An isoleucine on an exposed strand forms the center of this site, which belongs to an acetyltransferase domain protein from Kurthia. The binder is a 67-residue minibinder. All structures and binding effects described here are predicted by computation, and none is measured in a laboratory.

Target sequence: MEISKYRESDLEEIVDLFLDTVHEINRKDYSLAQLNAWAPYERRQEIIESWQKTLREHISYVARCEHKIVGFADLTLDGQINRIYVHKDYQNRGIAKKLLFELEEEAYQLGLIHLDTMASTTAVPFFQHEGYDIVSEEIAIRNQIALQNFHMRKEL

Starting binder: VLEVIEKRLSFFDDRPYGTYRSRLVAEEKDGRTVYTLTYYVEDEPEPYTIEIPENVYAALKRQAARQ

Co-folded model of the target and the binder:
Amino acid sequence: MEISKYRESDLEEIVDLFLDTVHEINRKDYSLAQLNAWAPYERRQEIIESWQKTLREHISYVARCEHKIVGFADLTLDGQINRIYVHKDYQNRGIAKKLLFELEEEAYQLGLIHLDTMASTTAVPFFQHEGYDIVSEEIAIRNQIALQNFHMRKEL
Amino acid sequence: VLEVIEKRLSFFDDRPYGTYRSRLVAEEKDGRTVYTLTYYVEDEPEPYTIEIPENVYAALKRQAARQ
Repeated sequence: MEISKYRESDLEEIVDLFLDTVHEINRKDYSLAQLNAWAPYERRQEIIESWQKTLREHISYVARCEHKIVGFADLTLDGQINRIYVHKDYQNRGIAKKLLFELEEEAYQLGLIHLDTMASTTAVPFFQHEGYDIVSEEIAIRNQIALQNFHMRKEL
Repeated sequence: VLEVIEKRLSFFDDRPYGTYRSRLVAEEKDGRTVYTLTYYVEDEPEPYTIEIPENVYAALKRQAARQ
């Protein structure tokens, strides 16, 4: 497994990874309506266009196994872990931990003193194991569908 | 109607985080409890009313209790 900086050619594979992973992995904690609001297949092209800009502007890393993208993550310059996803078929292999390490190293280089994320219910145990604490329970309403997530923070 | 809570509640609404005039309702229908959230967005004349899961209702109720 290899981790490297995001390239523009990775974009479509990353978006497909996101859509598939949310619908397969996050279904244990979210209803179908919530999954469709979070990761709408019918809006794939809109997601591609939006993510092209944000993945370019953010500190973005990709994990690969034998030329296949198996995970990605991005960090904003002010210390928000914006996205972190691991391919649905590559779960529980330490990929998220390795991606998070790269983002945390970038945060140290930027002089940041803490990192924040809005974690899905599914992701909370992972972030807790990595030293993040829940700051607050949060609600996101997307396309009139309400989802619970959690503001989590780690002091660096 | 089993419960009605009227508070300003904070959440994301496809927009930056905000605090909204809100009404939480729990009511029984056909042997099950239905939870709804009504909230008002500034500069919009009509409120939004959505059915919400029990865990979302509980989280918003906890937020209201801390006020």

That isoleucine, Ile141, is met by the binder's Phe11, Tyr39 and Ile50, while the binder's first strand forms backbone hydrogen bonds with it and with nearby Ile139. From the binder's helix, Val56 and Leu60 cover target Ile139, Asn55 hydrogen-bonds to target Gln148, and Arg62 forms a salt bridge with target Glu137. Each step makes one replacement in the parent, meaning the best binder so far, and is judged against it.

## Step 1: position 14

Tryptophan goes in place of Asp14, a loop residue that shares a backbone hydrogen bond with target Ile141, rests against Arg142 and hydrogen-bonds to the backbone of Asn143. The predicted effect is strongly negative. The binder can no longer be placed reliably, probably because the bulky indole does not fit where the small polar group sat.

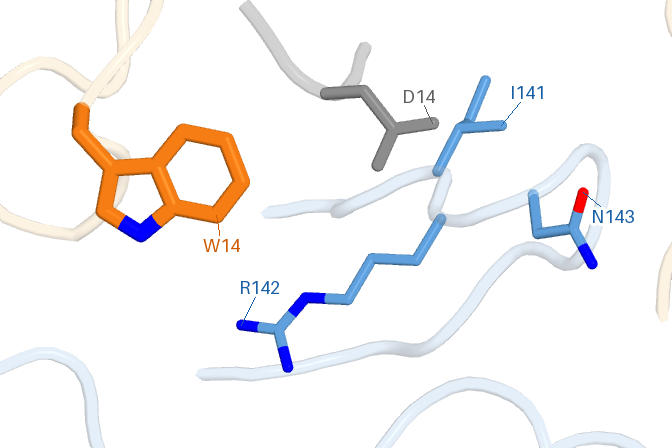
Tryptophan (orange) in place of Asp14 (gray), overlaid on the parent's pose, with target Ile141, Arg142 and Asn143 in blue. In every panel, a dashed line is a polar contact in that particular model; the description keeps to bonds found in a majority of the models.

## Step 2: position 13

Isoleucine in place of Asp13 alters a first-strand residue that only grazes target Ile141. This is predicted to improve binding, and the variant becomes the parent. The contact stays marginal and does not explain the gain, but a beta-branched side chain may steady the pairing strand better than aspartate does.

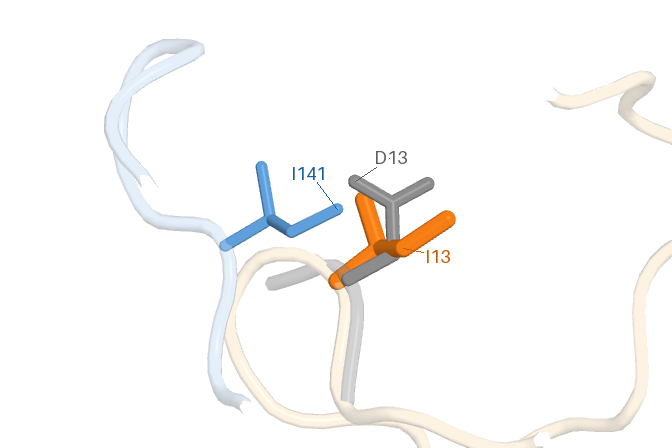
Isoleucine in place of Asp13, beside target Ile141.

## Step 3: position 48

On the fourth strand, leucine goes in place of Tyr48, which lightly brushes target Gln144. The replacement is computed to be highly unfavorable. No dependable binding arrangement emerges, perhaps because leucine lacks the reach and polar tip to meet the target's glutamine.

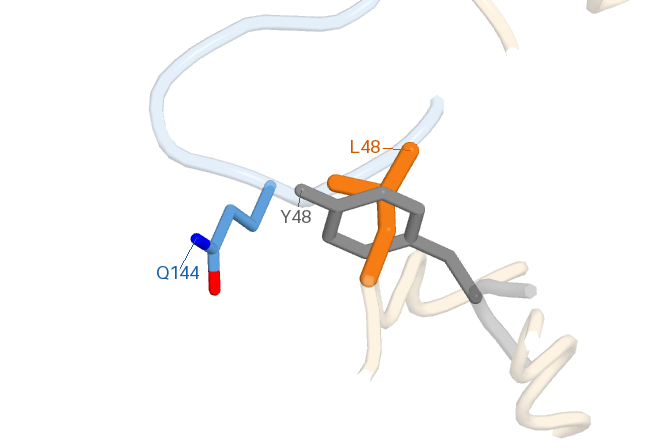
Leucine in place of Tyr48, near target Gln144.

## Step 4: position 53

Histidine in place of Pro53 changes the loop before the helix, where proline skims target Gln34 and Ala146. It is predicted to impair binding, so proline stays. Histidine makes only faint contact with target Ser31 and Gln34, and the binder's Asn55 loses its hydrogen bond to Gln148. Proline's rigidity may help position the start of the helix.

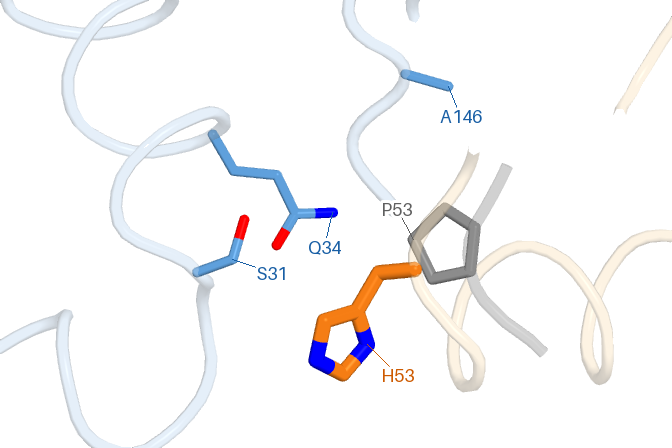
Histidine in place of Pro53, with target Ser31, Gln34 and Ala146.

## Step 5: position 55

Tyrosine goes in place of Asn55, the helix residue that hydrogen-bonds to target Gln148. The change is predicted to diminish binding sharply. Tyrosine lies against Gln148 and bonds to target Gln34 instead, while the binder's Val56 comes away from Ala146. The large ring likely shifts the helix out of its seat.

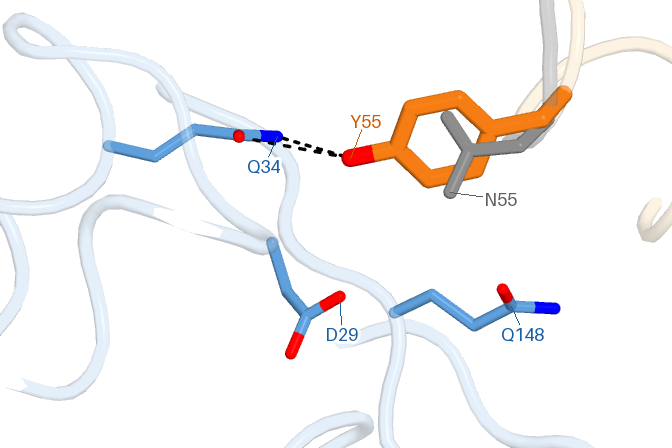
Tyrosine in place of Asn55, with target Asp29, Gln34 and Gln148.

## Step 6: position 48

Asparagine in place of Tyr48 revisits the light contact with target Gln144. The predicted effect is large and negative, and the parent stands. The model finds no trustworthy placement for the binder, suggesting that polarity is not enough on so short a side chain.

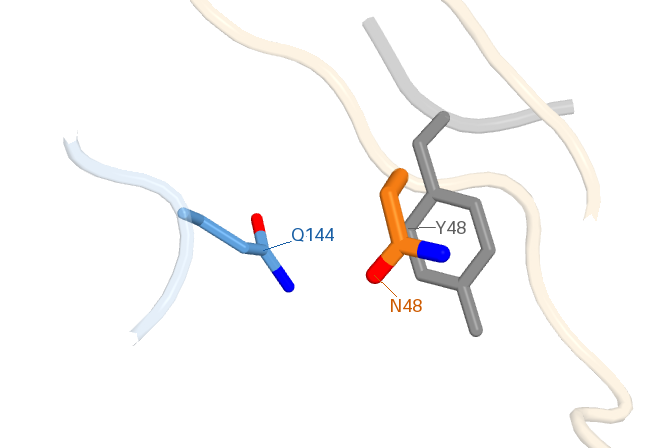
Asparagine in place of Tyr48, overlaid on the parent's pose near target Gln144.

## Step 7: position 17

In the second strand, alanine goes in place of Tyr17, which just reaches target Glu138. This is predicted to impair binding severely. The complex becomes uncertain, which such a slight contact hardly explains. The ring may also support the binder's own fold.

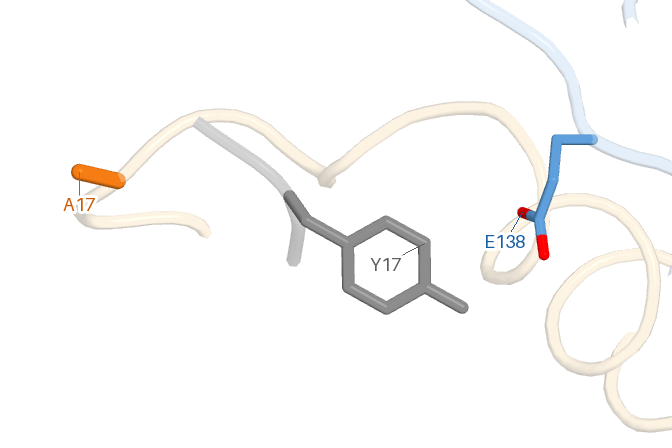
Alanine in place of Tyr17, overlaid on the parent's pose near target Glu138.

## Step 8: position 12

Serine goes in place of Phe12, a first-strand residue that lies against target Met118, Glu138 and Ala140 and pairs through its backbone with Ile139 and Ile141. The replacement is computed to be favorable and is carried forward. The backbone bonds survive the loss of the ring's contacts, and the binder's Tyr17 now settles against Glu138. A smaller residue plausibly makes room for that tyrosine.

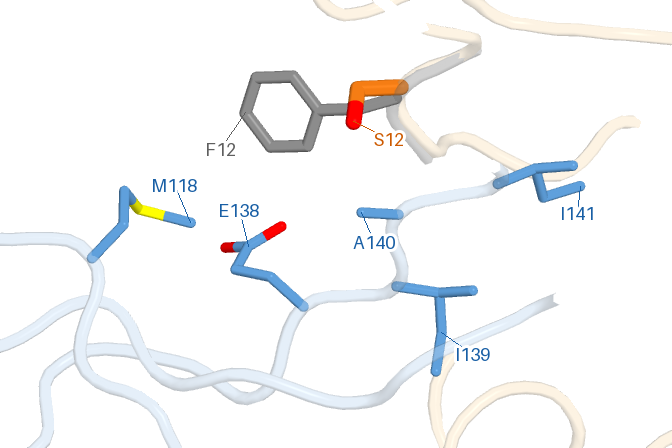
Serine in place of Phe12, with target Met118, Glu138, Ile139, Ala140 and Ile141.

## Step 9: position 13

Methionine in place of Ile13 changes a residue in glancing contact with target Ile141. Here the predicted effect is strongly negative, and isoleucine remains. Methionine touches Ile141 just as lightly, but the binder's Asp14 loses its hydrogen bond to the Asn143 backbone. This suggests that isoleucine's branched shape matters more than hydrophobicity alone.

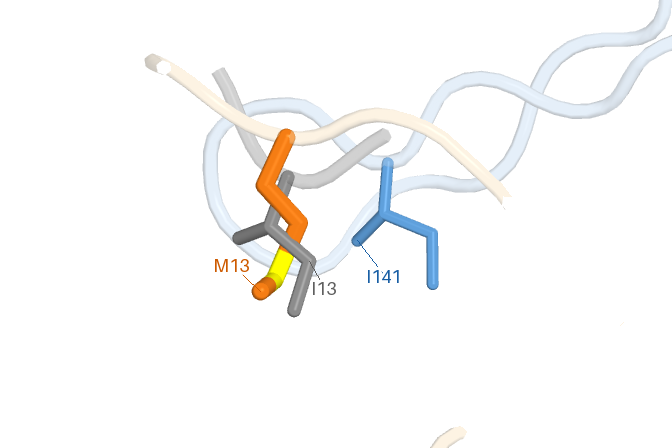
Methionine in place of Ile13, beside target Ile141.

## Step 10: position 37

On the third strand, tyrosine goes in place of Leu37, which sits at the very edge of target Ile141. The change is predicted to diminish binding greatly. The binder has no well-defined position afterward, possibly because a larger, partly polar ring disturbs the packing around Ile141.

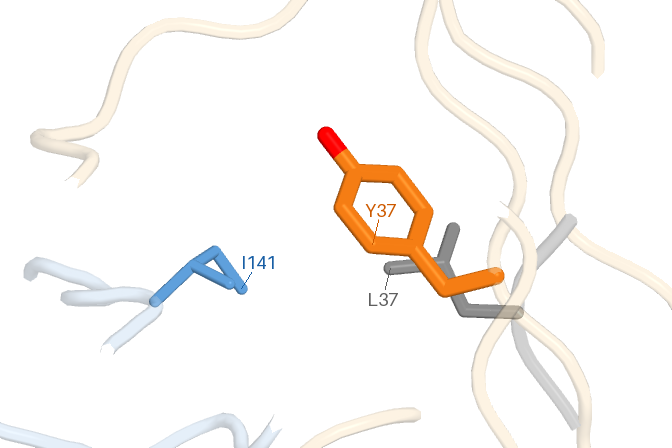
Tyrosine in place of Leu37, near target Ile141.

## Step 11: position 48

Glutamine goes in place of Tyr48, which in the current parent rests against target Gln144. Predicted binding is essentially unchanged, so tyrosine is kept. Glutamine hydrogen-bonds to Gln144, while the binder's Tyr17 loses its packing with Glu138. Set beside leucine and asparagine, the result suggests that this position needs both length and a polar end.

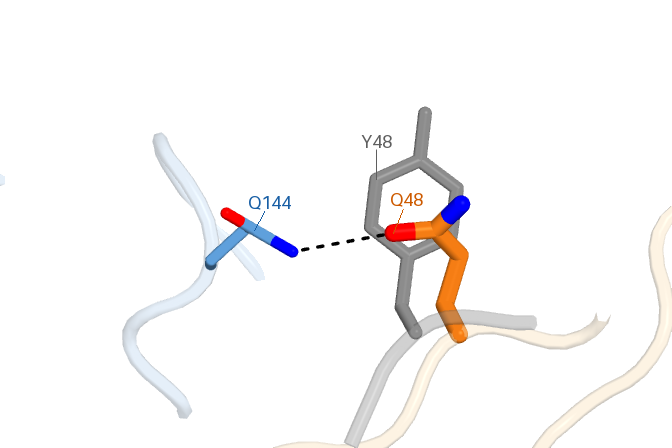
Glutamine in place of Tyr48, with target Gln144.

## Step 12: position 37

Valine in place of Leu37 shortens a side chain that only just meets target Ile141. It is computed to be very unfavorable. Valine makes no consistent contact with the target. Since larger and smaller residues both fare badly, leucine probably fills a closely fitted space behind the interface.

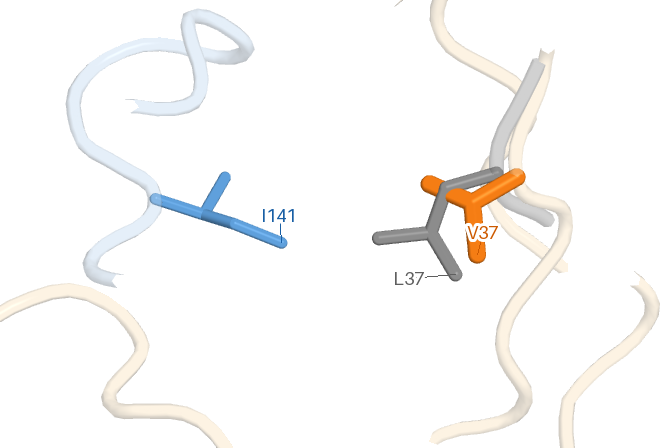
Valine in place of Leu37, near target Ile141.

## Step 13: position 59

In the helix, valine goes in place of Ala59, which makes slight contact with target Glu137, Ile139 and Gln148. This is predicted to boost binding, giving a new parent. Valine sits snugly against those same residues, its added methyl groups apparently filling a gap between helix and target.

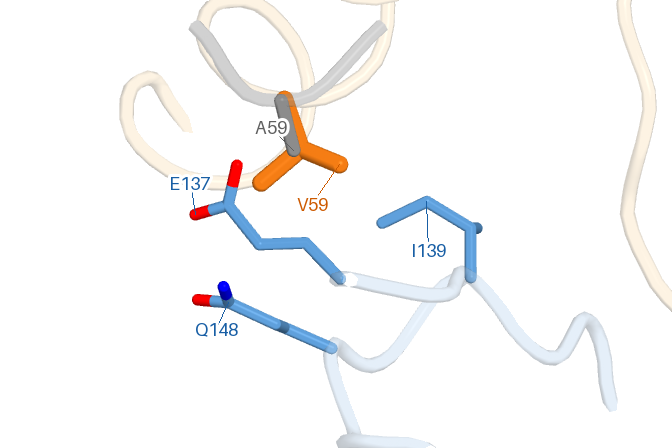
Valine in place of Ala59, with target Glu137, Ile139 and Gln148.

## Step 14: position 29

Arginine goes in place of Lys29, a second-strand residue with no lasting target contact. The predicted effect is neutral, and lysine stays. Arginine also remains clear of the target, so exchanging one positive side chain for another presumably changes little.

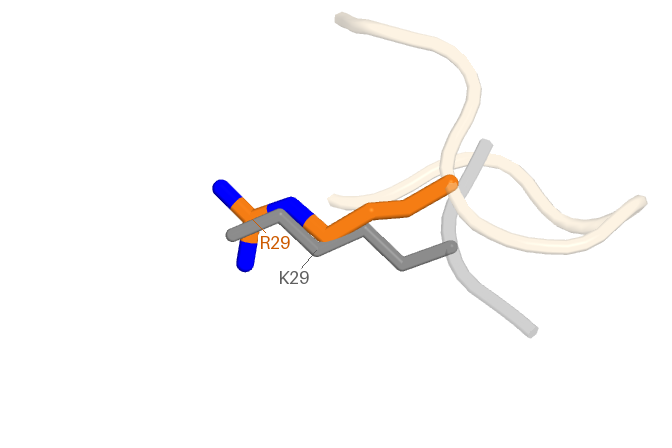
Arginine in place of Lys29, with no target residue close enough to show.

## Step 15: position 56

Glutamate goes in place of Val56, a helix residue lying against target Ile139 and Ala146. Computed binding is about the same, and the parent is retained. Glutamate keeps those contacts, extends to target Leu147 and Gln148, and hydrogen-bonds to Gln34 and the Gln148 backbone. The binder's Ile52 also meets Ala146. The cost of partly burying a charge may cancel these gains.

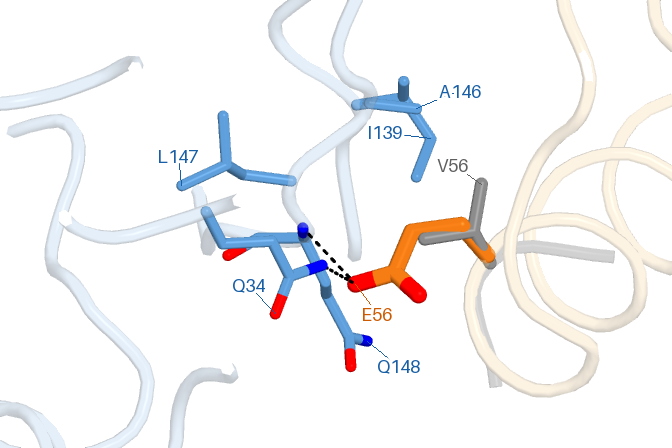
Glutamate in place of Val56, with target Gln34, Ile139, Ala146, Leu147 and Gln148.

## Step 16: position 16

Glycine in place of Pro16 affects a second-strand residue that has no regular contact with the target. The predicted effect is positive, and glycine is adopted. It makes no steady contact either, but the binder's Ile13 now presses against target Ile141, while Asp14 gives up its backbone bond to that residue. Added flexibility may let the neighboring loop and first strand reseat.

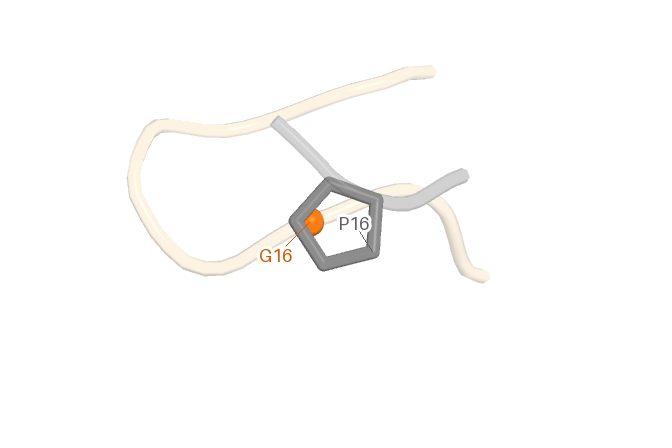
Glycine in place of Pro16, with no target residue near enough to draw.

## Step 17: position 14

Threonine goes in place of Asp14, which by now only brushes target Ile141, Arg142 and Asn143. The replacement is computed to be neutral and is not kept. Threonine grazes Ile141 and Arg142, and the binder's Ser12 gains a backbone hydrogen bond to Arg142. A small polar residue seems sufficient here, although the different parent limits comparison with tryptophan.

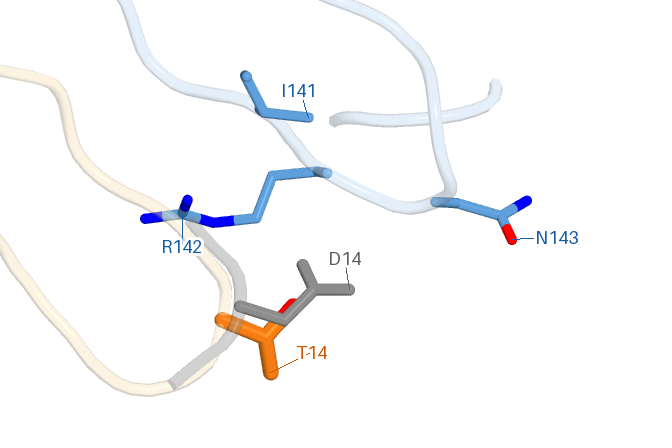
Threonine in place of Asp14, with target Ile141, Arg142 and Asn143.

## The resulting design

The best design carries serine in place of Phe12, isoleucine in place of Asp13, glycine in place of Pro16 and valine in place of Ala59. Together they are predicted to improve binding greatly over the start, and the interface is modelled with confidence.

Final binder: VLEVIEKRLSFSIDRGYGTYRSRLVAEEKDGRTVYTLTYYVEDEPEPYTIEIPENVYAVLKRQAARQ

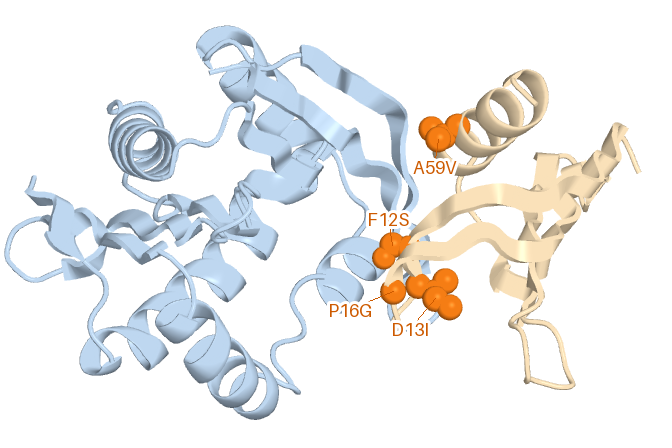
The final complex, with the target pale blue, the binder pale orange and side chains that differ from the start as orange spheres.

## What this target wants

The predictions favor a binder that pairs a strand with the backbone of target Ile139 and Ile141 and encloses their side chains in hydrophobic ones. Binder residues Phe11, Ile13, Tyr39 and Ile50 surround Ile141, while Phe11, Val56, Val59 and Leu60 cover Ile139. At the rim, binder Asn55 bonds to Gln148 and Arg62 to Glu137. The case for Phe11, Tyr39, Ile50, Leu60 and Arg62 rests on modelled contacts alone, since no step replaces them.

Along the binder, the preferred side chains are a small serine at 12, a branched isoleucine at 13, a small polar residue at 14, a long one with a polar end at 48 and valine at 59. Residues with little direct contact matter too, with the models favoring Gly16, Tyr17, Leu37 and Pro53.

The predictions argue against large rings at binder positions 14, 37 and 55, methionine at 13, histidine at 53, leucine or asparagine at 48, and trimming Tyr17 or Leu37. Extra contacts do not guarantee a predicted gain, as glutamate at 56 shows.